Biochemist: The target is preprotein translocase subunit SecB from Companilactobacillus: MKLNGYSIKDLEYTKEKNRLEKYDSGFQYSPSVGVDFKENKSIVTLKISLKDGSSRFGVKLVIQGQFDISESLSKSGEDAIAEAMFVNGTAILFPYARSVISMITGLDSSSTVLLPTINTTELWENYSDKSKNNGK

The starting nanobody is: ELQLVESGGGLVQAGGSLTVSCAASGRTSNIFLSGWSRQAPGKERELVAGIFDDGVTVYADTVKGRFTISRDNAKNTLYLQMNSLKPEDTAMYYCAAVKLTPDGSFTTYWGQGTQVTVSG

Co-folded model of the target and the binder:
Amino acid sequence: MKLNGYSIKDLEYTKEKNRLEKYDSGFQYSPSVGVDFKENKSIVTLKISLKDGSSRFGVKLVIQGQFDISESLSKSGEDAIAEAMFVNGTAILFPYARSVISMITGLDSSSTVLLPTINTTELWENYSDKSKNNGK
Amino acid sequence: ELQLVESGGGLVQAGGSLTVSCAASGRTSNIFLSGWSRQAPGKERELVAGIFDDGVTVYADTVKGRFTISRDNAKNTLYLQMNSLKPEDTAMYYCAAVKLTPDGSFTTYWGQGTQVTVSG
């Protein structure tokens, strides 16, 4: 698969106590995928929520990546394609989300914030189970 | 080398408006985020507004609805329109640009600042 571009769909950066109270502690992320099996294209969407460990600021980001699906992957079944886009597509898109957050936090303080490592395989299992249950 | 020069600061009455500008010159390619930060005496530098290369904006809570960031790519100039100014907006306003360096890291360039003073 190949990332062709990304776009920021939503971004919140806040230091206001009342808004920060609505944030869950720490770092959360939620990928989702859409696949065009006819055109062999995919959109991966990352929703990220981060509340600084000292509770000084919060970031919410929605970022999308546009992908081409390789010919070899396109020959896989639809579930295998969706899993690859979710797992590997998220791993490819995540550094760009990290860069957006680091650029913003650098303008507000001298400290750069680093996002933790992620496990996209575990999230795919939960996402696919939820999608099958909801699609019934 | 990228150079940033702010202008347009000054004294303004509470409730008034002011536009500050930032002219970029030199190596202006690969700027991914441009923005304004401010620092009042005895306080830390805080983000005021940012604009990404795709046009997406972000604003500090305290300025939302009052301030507007924009840019003119043909003139390599960044703007901050400040409306409904309050004494709390009094600060040195710094232009910033974040660009990718050849080693793959992001580097932030800062201007010298322009003073905005809001009298009540």
């Amino acid at each position: 698969m190949k990332l062709n571009g990304y776009s920021i769909k939503d971004l919140e950066y806040t230091k206001e106590k009342n808004r920060l109270e609505k944030y869950d502690s720490g770092f959360q992320y939620s990928p989702s995928v859409g696949v065009d099996f006819k055109e062999n294209k995919s959109i991966v969407t990352l929703k990220i929520s981060l509340k600084d460990g000292s509770s000084r600021f919060g970031v919410k980001l929605v970022i999308q990546g546009q992908f081409d699906i390789s010919e070899s992957l396109s020959k896989s079944g639809e579930d295998a394609i969706a899993e690859a886009m979710f797992v590997n597509g998220t791993a490819i898109l995540f550094p760009y989300a990290r860069s957006v957050i680091s650029m913003i936090t650098g303008l507000d303080s001298s400290s750069t914030v680093l996002l933790p490592t992620i496990n996209t395989t575990e999230l795919w299992e939960n996402y696919s189970d939820k999608s099958k249950n909801n699609g019934k | 080398e990228l150079q940033l020069v702010e202008s347009g600061g000054g004294l303004v009455q509470a409730g008034g408006s002011l536009t500050v500008s930032c002219a970029a010159s030199g190596r202006t390619s690969n700027i991914f985020l441009s923005g304004w930060s401010r620092q009042a005496p005895g306080k830390e530098r805080e983000l005021v507004a940012g604009i990404f290369d795709d046009g997406v904006t972000v604003y500090a809570d305290t300025v939302k609805g009052r301030f507007t960031i924009s840019r003119d790519n043909a003139k390599n100039t960044l703007y901050l329109q400040m409306n409904s100014l309050k004494p709390e907006d009094t600060a040195m306003y710094y232009c910033a640009a974040v660009k990718l360096t050849p080693d793959g890291s992001f580097t932030t360039y800062w201007g010298q600042g322009t003073q905005v003073t809001v009298s009540g």

Structural biologist: Nothing here is measured; the structures and all effects on binding are a model's predictions.

Biochemist: Numbering each chain sequentially, the first step is p.Asp54Trp in the binder's CDR2. What happens?

Structural biologist: Asp54 only grazes target Ser7 and Ile8. The change is computed to be unfavorable. Tryptophan rests against target Tyr6 and Ile8, so added contact is not enough; perhaps its bulk strains the loop.

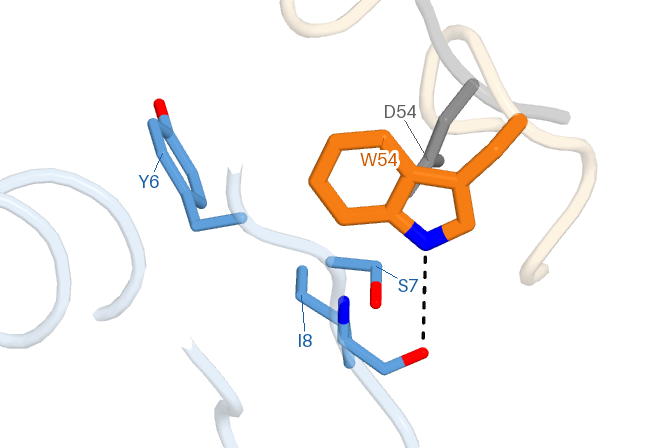
The change p.Asp54Trp, with the old side chain gray, the new one orange, and target Tyr6, Ser7 and Ile8 blue. Here and below, any dashes link polar atoms that lie close in one sampled model; the text counts only contacts that most of the models share.

Biochemist: What about p.Leu33Lys in CDR1?

Structural biologist: Leu33 lies against Met103, Ile104 and Leu107 on a target helix. The predicted effect is strongly negative. No reliable binding pose emerges, probably because a charge is costly to bury in that hydrophobic patch.

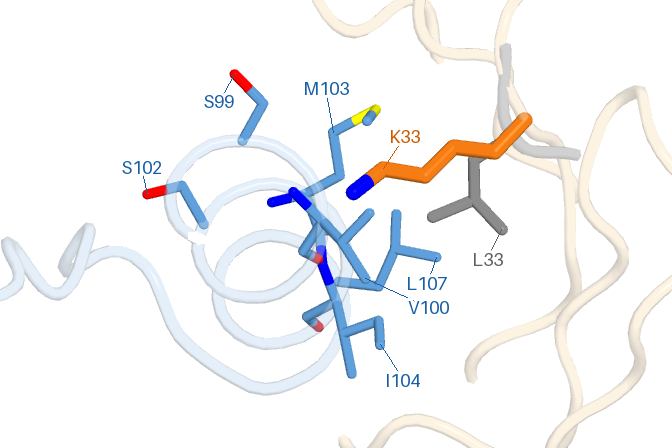
The p.Leu33Lys variant laid onto the earlier pose, near target Met103, Ile104 and Leu107.

Biochemist: And p.Phe52Leu with p.Val56Lys, both in CDR2?

Structural biologist: Phe52 bridges the target's strand residues Ile8 and Leu11 and its helical Val100 and Ile104, while Val56 touches Ile8. The pair is expected to hurt. Leu52 keeps only Ile8, and Lys56 lies along target Ile8, Asp10 and Leu11. Losing the aromatic bridge is a plausible cause, though neither change is isolated.

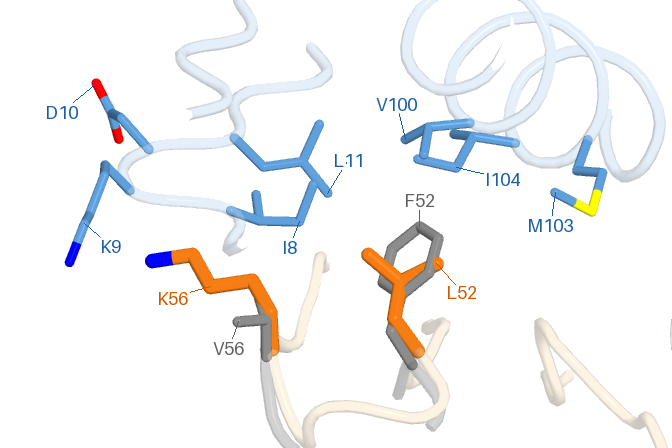
The changes p.Phe52Leu and p.Val56Lys, with target Ile8, Asp10, Leu11, Val100 and Ile104.

Biochemist: How does p.Gly35Leu fare with p.Val56Tyr?

Structural biologist: Gly35 in CDR1 has no consistent target partner, and Val56 meets target Ile8. Together they are computed to be highly unfavorable, and the binder cannot be placed with confidence. There may be no room for leucine at 35, but the tyrosine could also be responsible.

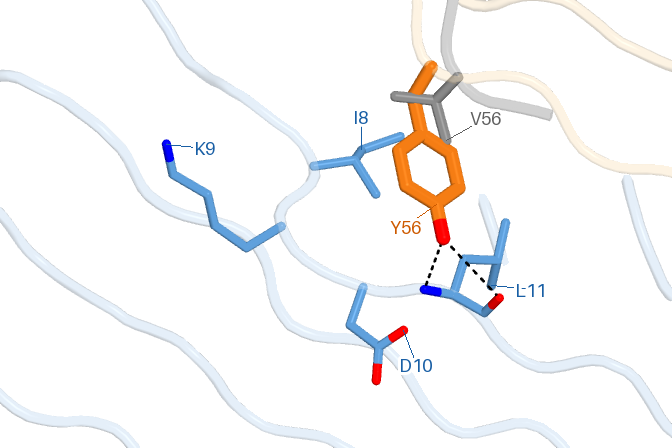
The change p.Val56Tyr beside target Ile8, Lys9, Asp10 and Leu11.

Biochemist: What does p.Val98Ile do in CDR3?

Structural biologist: Valine there contacts target Met103. The predicted effect is neutral, so valine stays. Isoleucine also reaches target Leu107, with no evident benefit.

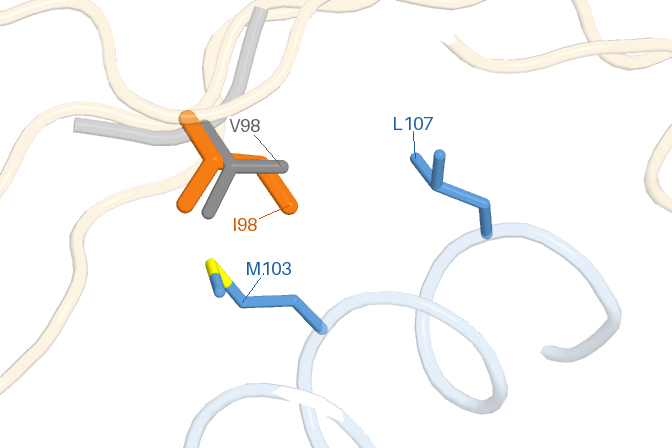
The change p.Val98Ile with target Met103 and Leu107.

Biochemist: And p.Gly35Pro?

Structural biologist: Again, the glycine makes no lasting contact with the target. Proline is expected to hurt badly. The pose becomes uncertain, as with the variant carrying Leu35, which suggests that this spot needs glycine's small size or backbone freedom.

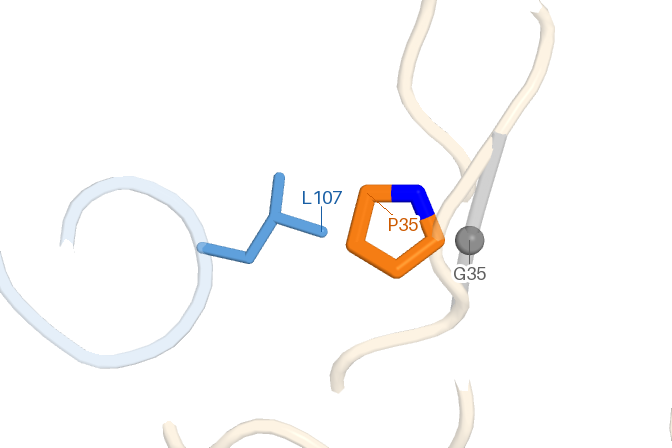
The p.Gly35Pro variant laid onto the earlier pose, with target Leu107.

Biochemist: What about p.Val58Phe in CDR2?

Structural biologist: Val58 leans on target Leu11. The change is computed to make little difference, so the starting nanobody remains the best design so far. The ring adds target Ile104 to its contacts, apparently too little to matter here.

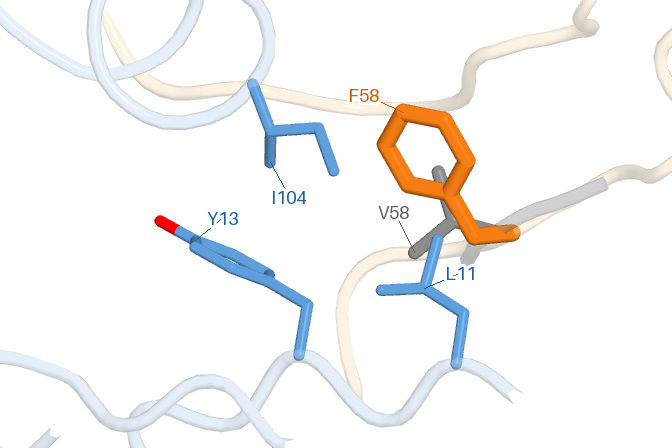
The change p.Val58Phe with target Leu11, Tyr13 and Ile104.

Biochemist: Suppose p.Leu33Ile comes with p.Val58Pro?

Structural biologist: Leu33 covers target Met103, Ile104 and Leu107, and Val58 touches Leu11. The predicted effect is sharply negative, with no dependable pose. Proline could disrupt the binder's strand, or isoleucine's branching could fit poorly; the two cannot be separated.

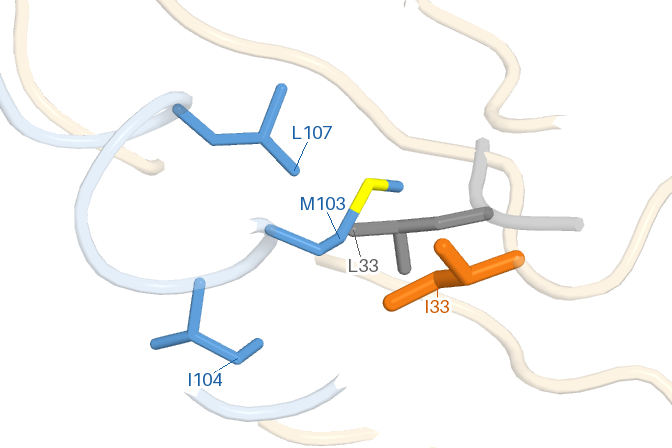
The change p.Leu33Ile with target Met103, Ile104 and Leu107.

Biochemist: What happens with p.Asp54Leu?

Structural biologist: The aspartate skims target Ser7 and Ile8. This change is computed to be favorable and gives the best design so far. Leucine merely brushes Ser7, so contacts don't explain the gain. Shedding the charge may help, provided the replacement is less bulky than tryptophan.

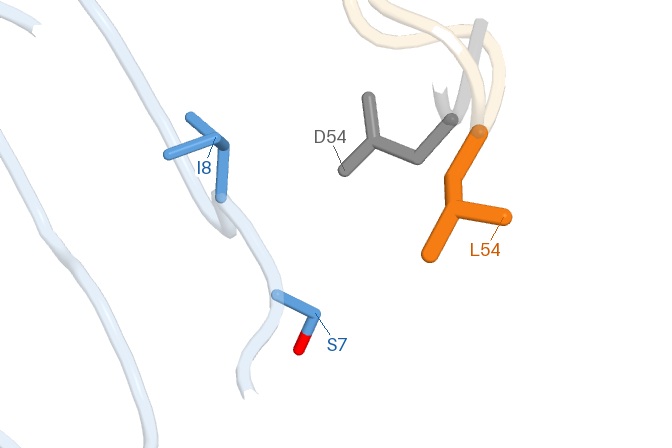
The change p.Asp54Leu beside target Ser7 and Ile8.

Biochemist: With Leu54 in place, what does p.Val58Phe do?

Structural biologist: Val58 still rests on target Leu11. This time the predicted effect is positive, and Phe58 is carried forward. It spans target Leu11 and Ile104, while binder Leu33 loses contact with target Met103 and Leu107. Linking strand to helix may help, but the ring made the same contacts before, so they don't explain the different outcome.

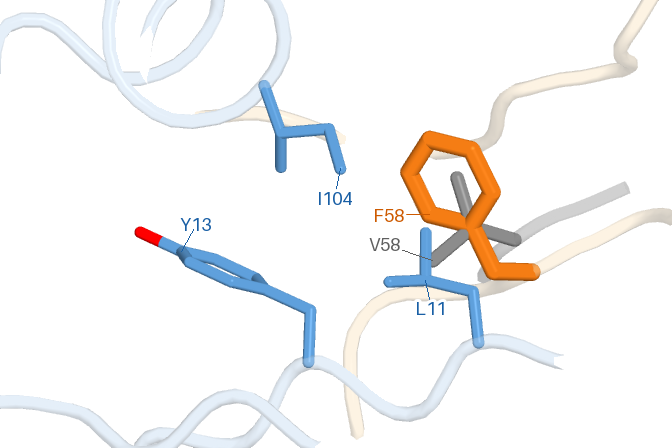
The change p.Val58Phe near target Leu11, Tyr13 and Ile104.

Biochemist: And next door, p.Thr57Met?

Structural biologist: Thr57 has only glancing contact with target Leu11. Methionine is expected to hurt and is not kept. It finds no stable target partner, and threonine may simply suit the binder's strand better.

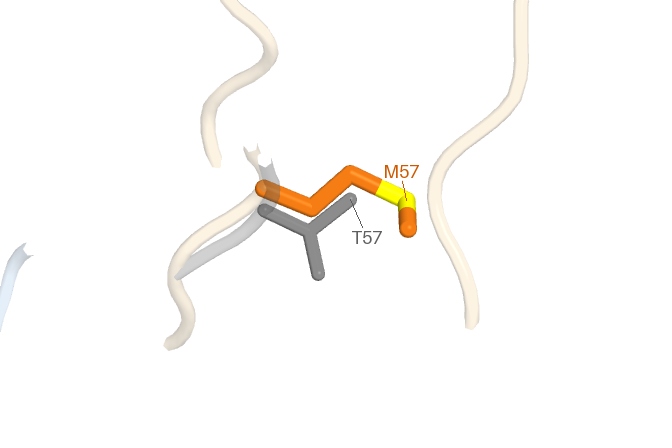
The change p.Thr57Met, with no target residue close enough to draw.

Biochemist: What about p.Phe58Met?

Structural biologist: Phe58 sits on target Leu11 and Ile104. The swap is computed to be unfavorable, so phenylalanine stays. Methionine touches both plus target Tyr13, and binder Leu33 regains target Leu107. A flexible chain may fill this space less well than a rigid ring, despite having more neighbors.

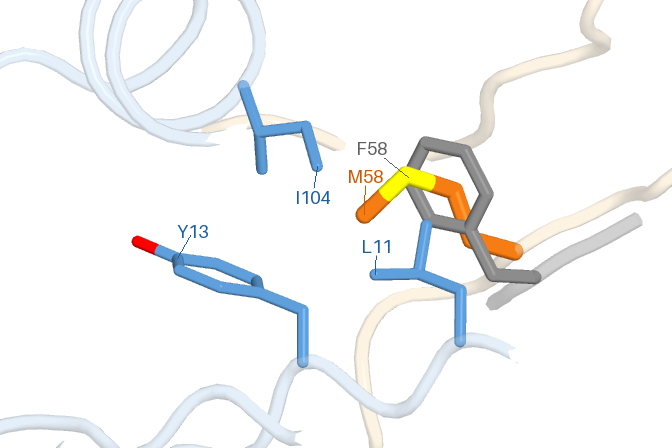
The change p.Phe58Met with target Leu11, Tyr13 and Ile104.

Biochemist: How about p.Ala96Gly, at the base of CDR3?

Structural biologist: Ala96 just reaches target Leu107. The predicted effect is strongly negative, and alanine is retained. Glycine still grazes Leu107, but binder Arg45 loses its hydrogen bonds to the backbone of target Gly106 and Leu107, and binder Phe32 leaves target Ile8. Binder Leu33 regains target Met103 and Leu107, and binder Glu44 forms a salt bridge with target Arg56, without making up the loss. The methyl group probably braces the binder's own structure.

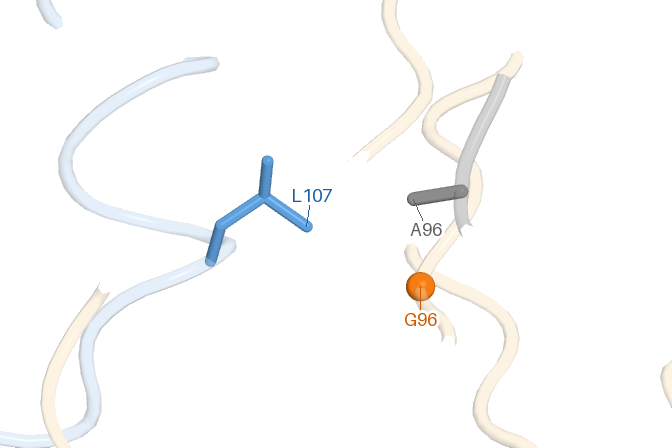
The change p.Ala96Gly beside target Leu107.

Biochemist: What comes of p.Leu54Asn together with p.Gly104Ala?

Structural biologist: Leu54 brushes target Ser7, and the backbone of Gly104 in CDR3 hydrogen-bonds to target Ser99. The pair is expected to help and becomes part of the best design so far. Asn54 hydrogen-bonds to the backbone of target Ile8. Ala104 keeps the Ser99 bond and nestles against target Pro95 and Tyr96. Binder Leu100 also gains target Tyr6, and the backbone of binder Pro102 bonds to Tyr96. A neutral polar group may suit the strand, and the methyl may settle CDR3, but neither change can take the credit alone.

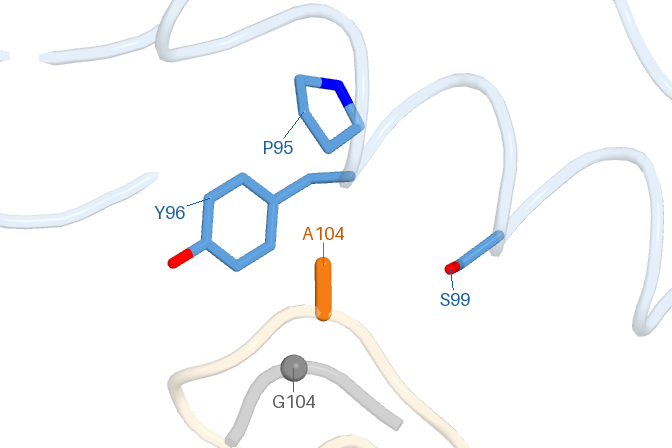
The change p.Gly104Ala with target Pro95, Tyr96 and Ser99.

Biochemist: And p.Ser29Phe with p.Phe58Val?

Structural biologist: Ser29 in CDR1 has no regular target contact, while Phe58 touches target Leu11 and Ile104. Predicted binding is essentially unchanged, and neither is kept. Phe29 finds no partner either. Val58 holds only Leu11, while binder Leu33 picks up target Ile104, possibly compensating for the missing ring.

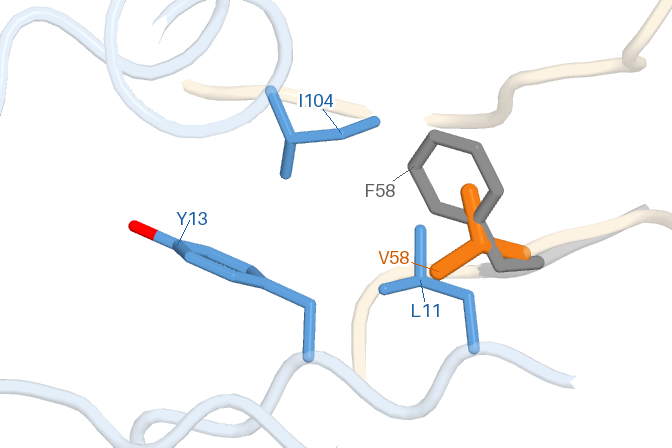
The change p.Phe58Val with target Leu11, Tyr13 and Ile104.

Biochemist: What does p.Val98Leu do?

Structural biologist: Val98 rests on target Met103. The computed effect is neutral, so valine remains. Leucine adds target Leu107, and binder Arg45 gains contact with target Ser109. As with isoleucine, the longer reach seems tolerated but unnecessary.

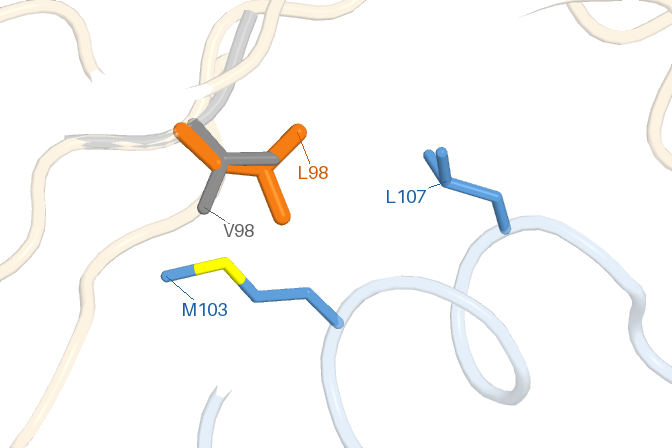
The change p.Val98Leu with target Met103 and Leu107.

Biochemist: Which design is best overall?

Structural biologist: The one carrying p.Asp54Asn, p.Val58Phe and p.Gly104Ala. It is computed to be far more favorable than the start, with a confidently predicted interface: ELQLVESGGGLVQAGGSLTVSCAASGRTSNIFLSGWSRQAPGKERELVAGIFDNGVTFYADTVKGRFTISRDNAKNTLYLQMNSLKPEDTAMYYCAAVKLTPDASFTTYWGQGTQVTVSG

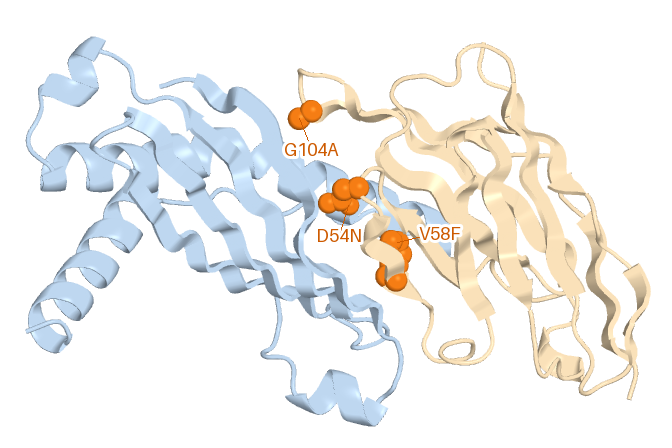
The whole final complex, target pale blue and binder pale orange, with side chains that differ from the start as orange spheres.

Biochemist: So what does this target want from a binder?

Structural biologist: The predictions favor hydrophobic cover over the target's Tyr6, Ile8 and Leu11 on the strand and its helical Val100, Met103, Ile104 and Leu107. Binder Phe32, Phe52 and Phe58 bridge the two surfaces, although the ring's advantage at 58 depends on the surrounding sequence. Binder Leu33, Leu47, Val98, Leu100, Phe106 and Trp110 complete the cover, and valine, isoleucine and leucine serve about equally at 98.

Polar contacts surround that patch. Binder Ser37 and Arg45 hydrogen-bond to the target backbone around Leu107, and binder Asp61 engages target Thr14 and Arg19. Position 54 appears to prefer an uncharged side chain of moderate size, with Asn54 and Ala104 favored as a pair.

The predictions argue against lysine at binder position 33, tryptophan at 54, and methionine at 57 or 58. From paired changes only, they also caution against shrinking Phe52 or putting proline at 58. They favor keeping the binder's Gly35 and Ala96, which seem to matter greatly despite hardly meeting the target.